Designing a nanobody against a bacterial DUF4160 domain-containing protein

The target is a bacterial DUF4160 domain-containing protein: MFRRVYNRDSGKVAENDNFNIYVYRHPLESGQEKWHVHFVRKSDGSDAKISLWDFSLMRPTSFDRDTIKAFIEWTYINRHFLRRKWVQHVLRPFFKSLGKWRKNES

Starting nanobody (both chains numbered sequentially): QVQLQESGGGLVQPGGSLRLSCAASGSTLSNYNVGWYRQVPGKERELVATITYFDITIFADSARGRFTISRGNAKNTVYLQMNNLKPEDTAVYYCWSKSVDSPGDYTWGQGTQVTVSS

In silico complex, binder last:
């Protein structure tokens, strides 16, 4: 069971005793950003990256099948919350860096 | 480069069934996440189902309990079995694939029309 949190500096959006869950965009992207969530084990930093659009794994991971299934189901159940956090943590700062977000909101 | 071709769409009465096929050429789909989106004219595409590269499945709420998704024995075809079809299932159905090695790069099929009407 994960409890929702939000750390604006790190993009942490949920946690439990063993895992942190993050929404952030990796700086090494070659194209259009794809919406995703990270599940990160606290003990060793192992991670899984799950798509917010199709809920597939976005790269190989060391977690077992039952753990990944639980991550995918949680991501689907919480998809609206996570997508909202993607807008808040990833998209809004990106548009502010282009200087256009401010004028369109005033 | 994987290329996808959908088939199996058509006209069916409410309560009926269809099986959609997504056939890959250029590669097998064994290291691919594969799934289906659908689009009603004038609306955005919406997820229907996903099968991950190691066969975990997930379904949108609208499909859960009525649809199943599976891979063929040769791992170059994915099937969407649609049961108990309703008029609101009428849409163009698109197969998509995404390599585990290039997770930002969707490949889309051309789409197949499903029409549920009396």
């Amino acid at each position: 069971m994960f409890r929702r949190v939000y750390n604006r500096d790190s993009g942490k959006v949920a946690e439990n005793d063993n895992f942190n869950i993050y929404v952030y965009r990796h700086p090494l992207e070659s194209g259009q950003e794809k919406w995703h969530v990270h599940f990160v084990r606290k003990s060793d930093g192992s991670d899984a990256k799950i798509s917010l659009w199709d809920f597939s794994l976005m790269r190989p991971t060391s977690f077992d099948r039952d753990t990944i299934k639980a991550f995918i189901e949680w991501t689907y159940i919480n998809r609206h919350f996570l997508r909202r956090k993607w807008v808040q943590h990833v998209l809004r700062p990106f548009f502010k860096s282009l200087g256009k977000w401010r004028k369109n909101e005033s | 480069q994987v290329q996808l071709q959908e088939s199996g769409g058509g006209l069916v009465q409410p309560g009926g069934s269809l099986r959609l096929s997504c056939a890959a050429s250029g590669s097998t789909l064994s290291n691919y996440n594969v799934g289906w989106y659908r689009q009603v004219p004038g609306k955005e595409r919406e997820l229907v189902a996903t099968i991950t590269y190691f066969d975990i499945t997930i379904f949108a709420d609208s499909a859960r309990g009525r649809f199943t998704i599976s891979r063929g024995n040769a791992k170059n075809t994915v099937y969407l079995q649609m049961n108990n079809l309703k008029p609101e299932d009428t849409a163009v159905y698109y197969c998509w694939s995404k390599s585990v090695d290039s997770p930002g790069d969707y490949t889309w099929g051309q789409g197949t029309q499903v029409t549920v009407s009396s």

All structures and binding outcomes here are computer predictions rather than measurements.

1. The first variant changes Thr52 to Ile in CDR2, where the threonine only grazes target Ser56 and Ile72. In the predictions, the substitution appears to compromise binding severely. No reliable pose emerges, so the contacts offer no explanation, though a larger, nonpolar side chain may not fit. The starting design remains the current lead.

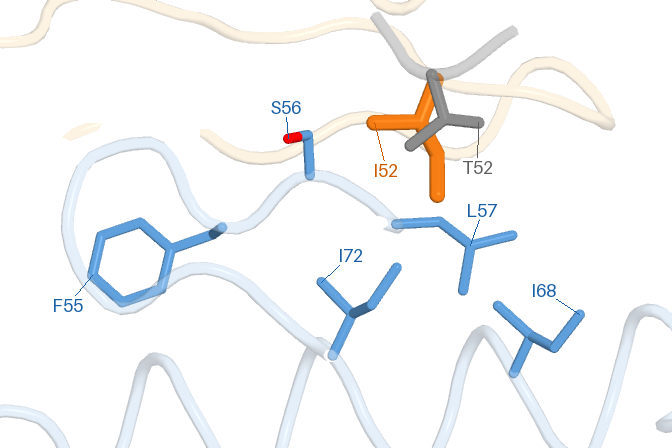
Thr52 to Ile, with the old side chain gray, the new one orange, and target Phe55, Ser56, Leu57, Ile68 and Ile72 blue. Only one of the repeated predictions is pictured each time, with dashes for its possible hydrogen bonds; the text follows the consensus of the predictions, so the two can differ.

2. Thr57 to Gly replaces a CDR2 residue with no stable target contact. With this substitution, the binder is predicted to bind more loosely. Glycine makes no lasting contact either, so the cost may come from a floppier backbone.

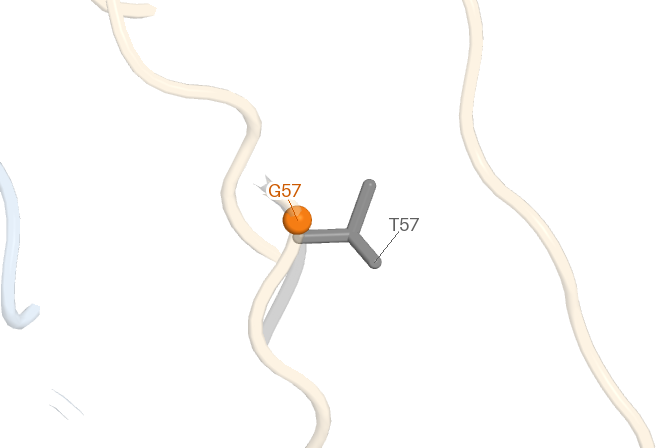
Thr57 to Gly, with no target residue near enough to draw.

3. This variant pairs Asp55 to Trp in CDR2 with Trp96 to Leu in CDR3. The aspartate's backbone hydrogen-bonds to target Arg65, and Trp96 rests against target Asp54. Predicted binding afterward: reduced. The binder docks differently, and neither new residue holds a contact. Either substitution could be responsible.

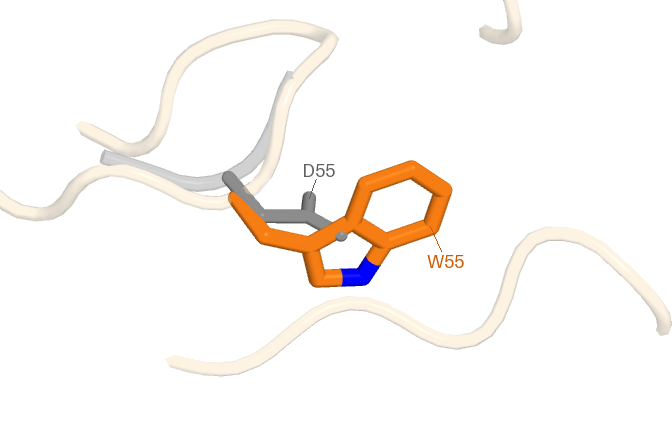
Asp55 to Trp, with the old binder overlaid on the new pose and no target residue near enough to draw.

4. Phe54 to Tyr in CDR2 comes with Pro103 to Ser in CDR3. The phenylalanine lies against target Arg65 and Ile68, its backbone hydrogen-bonded to Arg65, while the proline touches target Met58. As modelled, the pair appears to boost binding, and it becomes the current lead. Tyr54 keeps the backbone bond and the Ile68 contact, and the Ser103 backbone bonds to target Lys34. Added hydrogen bonding may help, but this variant cannot separate the two substitutions.

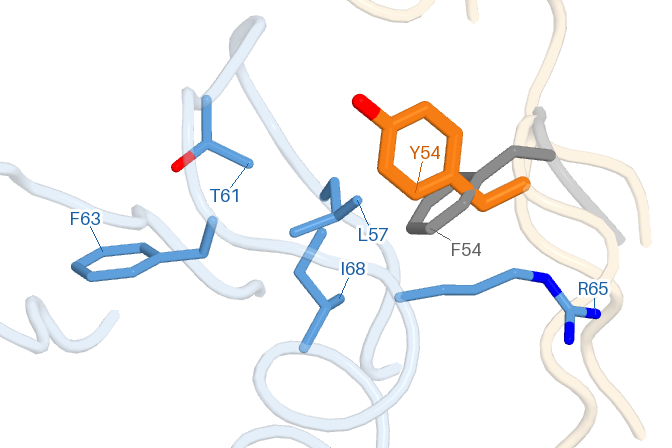
Phe54 to Tyr, with target Leu57, Thr61, Phe63, Arg65 and Ile68.

5. Next are Ile56 to Phe in CDR2 and Asp101 to Tyr in CDR3. The isoleucine nestles among Arg65, Ile68, Lys69 and Ile72 on a target helix, while the aspartate skims target Pro60. The resulting binder is expected to bind far more loosely. Phe56 loses Ile72, Tyr101 leans on Pro60, and binder Lys98 loses its salt bridge to target Asp54. The added bulk may shift the binder enough to break distant contacts.

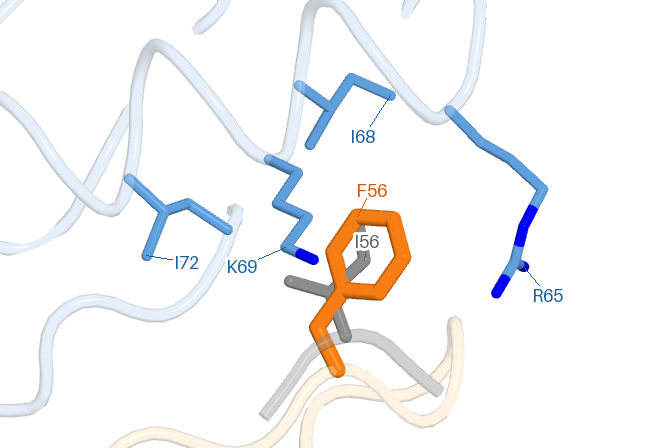
Ile56 to Phe, with target Arg65, Ile68, Lys69 and Ile72.

6. Tyr53 to His and Phe59 to Pro both fall in CDR2. The tyrosine sits against target Leu57, and the phenylalanine brushes target Tyr76. Computed binding afterward: sharply reduced. His53 still meets Leu57 and the Pro59 backbone bonds to Tyr76, so the contacts don't explain the drop. Proline may strain the backbone, or histidine may be too polar beside leucine.

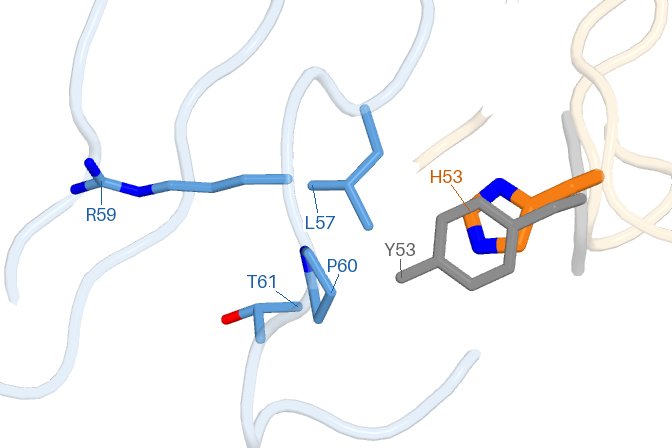
Tyr53 to His, with target Leu57, Arg59, Pro60 and Thr61.

7. Thr50 to Val in CDR2 accompanies Val100 to Ile in CDR3. The threonine hydrogen-bonds to the backbone of target Asp54 and touches Ser56. Val100 contacts target Arg59 and Pro60, with a backbone bond to Arg59. In the predictions, the pair appears to weaken binding greatly. Ile100 keeps its contacts and adds target Leu57, but Val50 hardly reaches its neighbours. The missing threonine hydroxyl is the likelier cause.

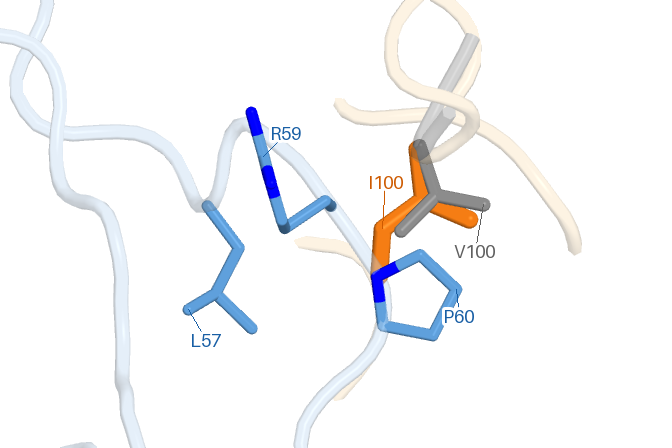
Val100 to Ile, with target Leu57, Arg59 and Pro60.

8. This variant combines Ile58 to Leu in CDR2 with Lys98 to Arg in CDR3. The isoleucine contacts target Ile72 and Tyr76, while the lysine forms a salt bridge with target Asp54 and a hydrogen bond with Ser56. With both substitutions, the binder is predicted to bind more tightly, making it the current lead. Arg98 keeps both interactions, and Leu58 adds target Phe55 and Glu73. The backbone of binder Thr57 also gains a bond to target Lys69. Leucine's shape may fit the helix better, though arginine could contribute too.

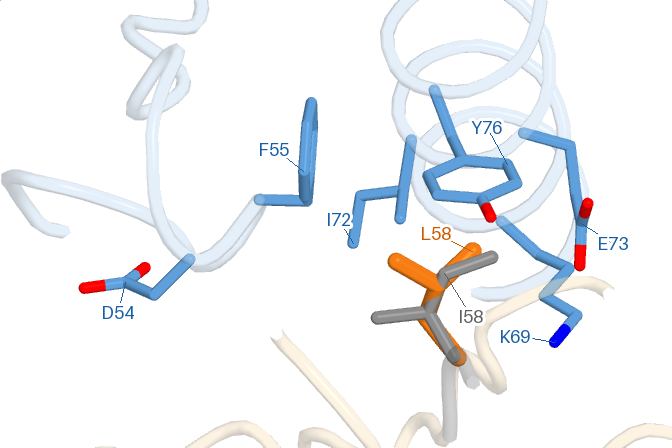
Ile58 to Leu, with target Phe55, Ile72, Glu73 and Tyr76.

9. Ile56 to Asp is paired with Asp101 to Leu. The isoleucine lies along target Arg65, Ile68 and Lys69, and Asp101 has no stable partner. Modelled binding afterward: reduced. Asp56 forms a salt bridge with Arg65 but gives up the packing, while Leu101 only grazes target Pro60. The charge pair probably fails to repay the lost nonpolar contact.

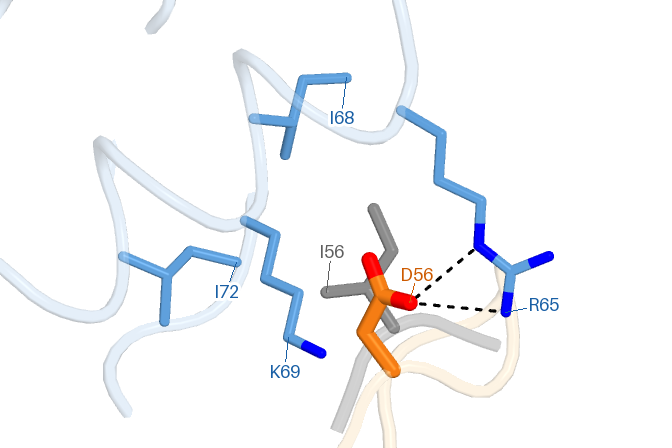
Ile56 to Asp, with target Arg65, Ile68, Lys69 and Ile72.

10. Tyr53 to Phe removes the hydroxyl from a CDR2 ring that touches target Leu57. As computed, the substitution appears to boost binding, and this variant becomes the current lead. Phe53 now covers target Arg59 and Pro60 as well as Leu57. Without the hydroxyl, the ring presumably settles more closely against the nonpolar parts of this loop.

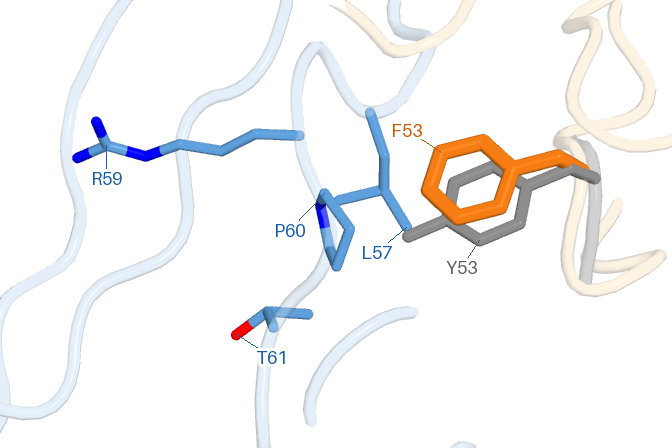
Tyr53 to Phe, with target Leu57, Arg59, Pro60 and Thr61.

11. Asn33 to Leu in CDR1 comes with Trp96 to Asn in CDR3. Asn33 touches target Ser56 and hydrogen-bonds to the Leu57 backbone, while the tryptophan rests on target Asp54. The resulting binder is expected to bind far more loosely. Leu33 contacts Asp54 and Ser56 without that bond, and Asn96 only skims target Trp53. Binder Tyr37 and Thr50 also lose their bonds to the target backbone, suggesting that a whole polar network is disturbed.

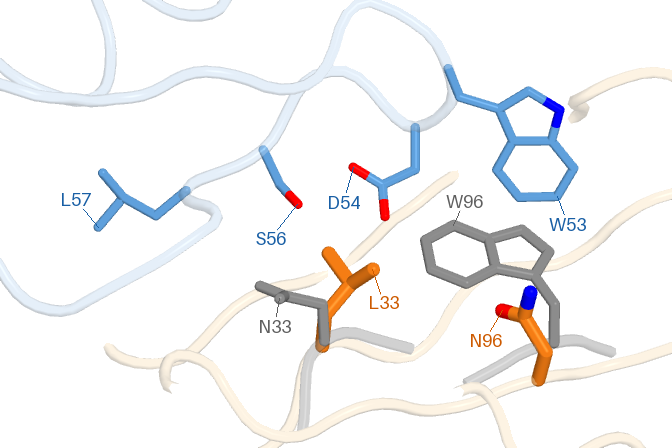
Asn33 to Leu and Trp96 to Asn, with target Trp53, Asp54, Ser56 and Leu57.

12. Next are Leu58 to Asp and Arg98 to His. The leucine contacts target Phe55, Ile72, Glu73 and Tyr76. In the current lead, the arginine pairs with target Asp54 and hydrogen-bonds to Ser51 and the Glu33 backbone. Predicted binding afterward: sharply reduced. There is no dependable pose to inspect, but a charge in a largely hydrophobic patch and a lost salt bridge are plausible causes.

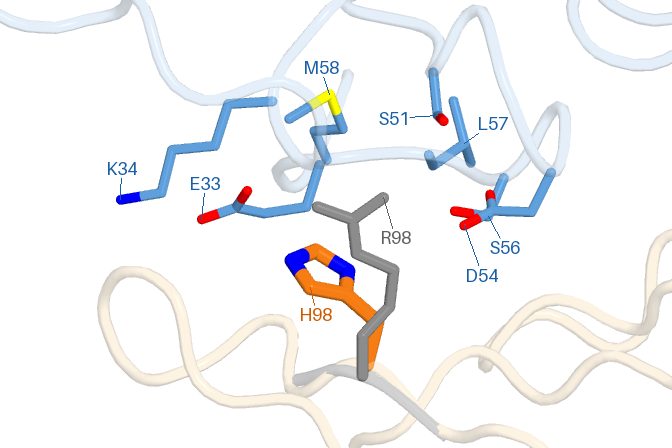
Arg98 to His, overlaid on the earlier design's pose, with target Glu33, Ser51, Asp54 and Ser56.

13. Tyr54 to Phe restores the starting residue. The tyrosine contacts target Leu57 and Ile68, hydrogen-bonds to the Thr61 backbone, and bonds through its own backbone to Arg65. In the predictions, the substitution appears to compromise binding. Phe54 keeps the other contacts but cannot bond to Thr61, and binder Phe53 slips off target Pro60. The hydroxyl likely anchors this part of CDR2.

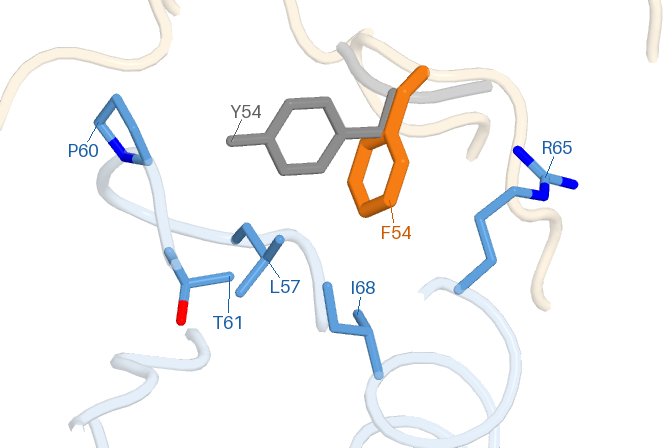
Tyr54 to Phe, with target Leu57, Pro60, Thr61, Arg65 and Ile68.

14. Ile56 to Phe is combined with Val100 to Pro. The isoleucine contacts target Arg65, Ile68 and Lys69, and the valine meets target Arg59 and Pro60. With both substitutions, the binder is modelled as binding far more loosely. Phe56 holds no stable contact, Pro100 only brushes the target loop, and binder Asp55 and Thr57 lose their backbone bonds to the helix. Both Phe56 variants fare badly, suggesting the ring is too bulky, though neither isolates it.

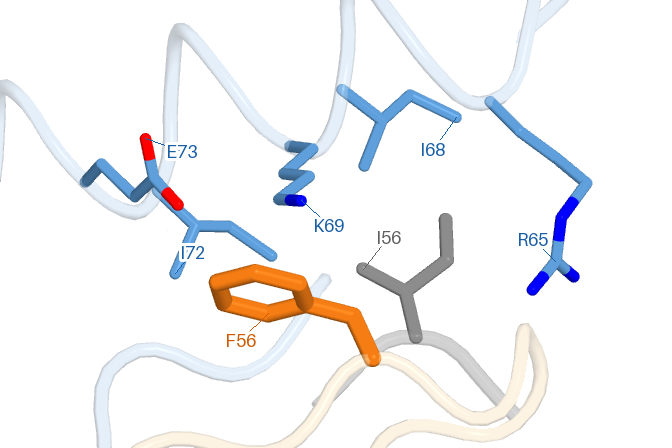
Ile56 to Phe, with target Arg65, Ile68, Lys69, Ile72 and Glu73.

15. Leu58 to Ile accompanies Arg98 to His. The leucine sits among target Phe55, Ile72, Glu73 and Tyr76, and the arginine engages target Glu33, Ser51 and Asp54. Computed binding afterward: reduced. Ile58 loses Phe55, and His98 hydrogen-bonds to target Asp54 and Ser56 without a salt bridge. Either loss could matter. The drop is milder than in variant 12, which also has His98, so position 58 seems to prefer a hydrophobic side chain to an acid.

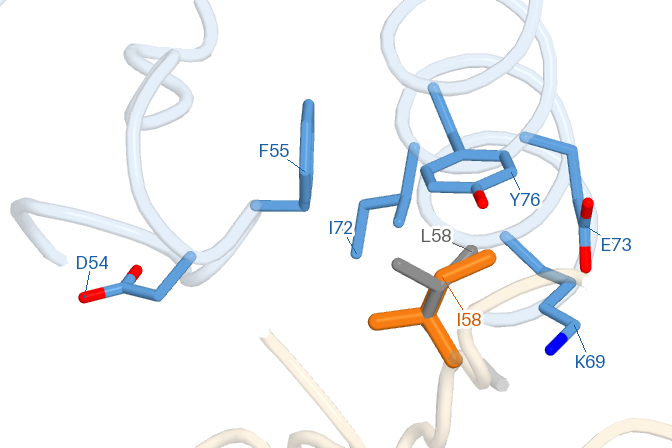
Leu58 to Ile, with target Phe55, Ile72, Glu73 and Tyr76.

16. Asn33 to Met replaces the CDR1 amide that touches target Ser56 and bonds to the Leu57 backbone. As modelled, the substitution appears to compromise binding severely. Methionine touches both residues but loses the hydrogen bond, and binder Tyr54 loses its bond to target Thr61. Together with variant 11, this points to a need for a compact polar side chain.

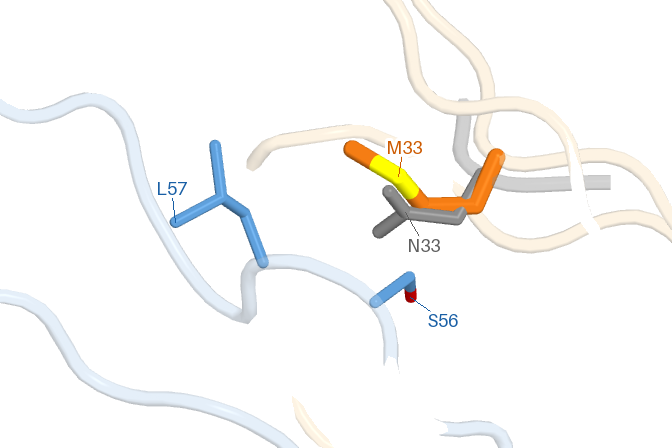
Asn33 to Met, with target Ser56 and Leu57.

17. Tyr54 to Phe is paired with Arg98 to Lys. The tyrosine contacts target Leu57, Thr61, Arg65 and Ile68, and the arginine holds target Glu33, Ser51 and Asp54. The resulting binder is predicted to bind far more loosely. Phe54 loses the Thr61 bond, and Lys98 merely grazes target Met58. The drop exceeds that of Phe54 alone, suggesting that arginine's broad guanidinium group holds several partners in a way lysine cannot.

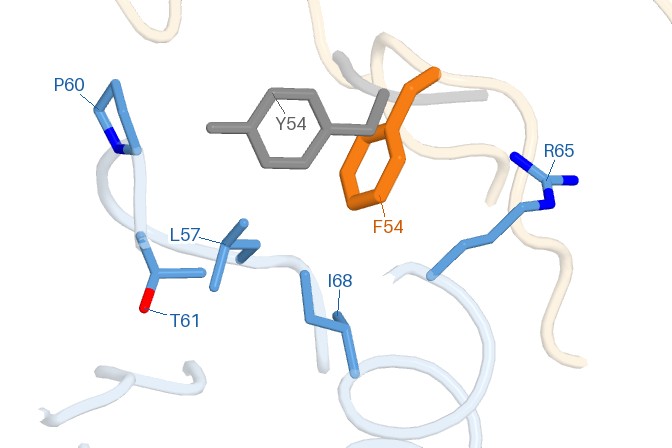
Tyr54 to Phe, with target Leu57, Pro60, Thr61, Arg65 and Ile68.

The best design overall is variant 10, which carries Tyr53 to Phe, Phe54 to Tyr, Ile58 to Leu, Lys98 to Arg and Pro103 to Ser. Its predicted binding is far better than the starting nanobody's, and its interface is modelled with confidence.

Final sequence: QVQLQESGGGLVQPGGSLRLSCAASGSTLSNYNVGWYRQVPGKERELVATITFYDITLFADSARGRFTISRGNAKNTVYLQMNNLKPEDTAVYYCWSRSVDSSGDYTWGQGTQVTVSS

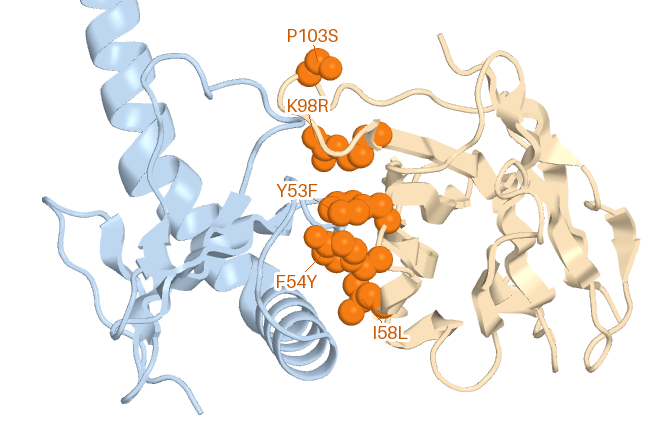
The final complex, with the target pale blue, the binder pale orange, and side chains that differ from the start as orange spheres.

Against this target, the predictions favor medium-sized aliphatic side chains facing the helix, with Ile at binder position 56 and Leu at 58. Along the target loop from Leu57 to Thr61, they favor a plain Phe ring at binder position 53 and a hydrogen-bonding Tyr at 54. Around target Asp54, they favor binder Arg98 for its salt bridge and hydrogen bonds, supported by Trp96 and Tyr106, while binder Asn33, Tyr37 and Thr50 grip the target backbone.

The predictions argue most directly against Met at binder position 33, Ile at 52, Phe at 54 and Gly at 57. Paired substitutions also caution, less conclusively, against a ring or acid at 56, an acid at 58, His or Lys at 98, a smaller residue at 96, losing the hydroxyl at 50, and proline at 59 or 100.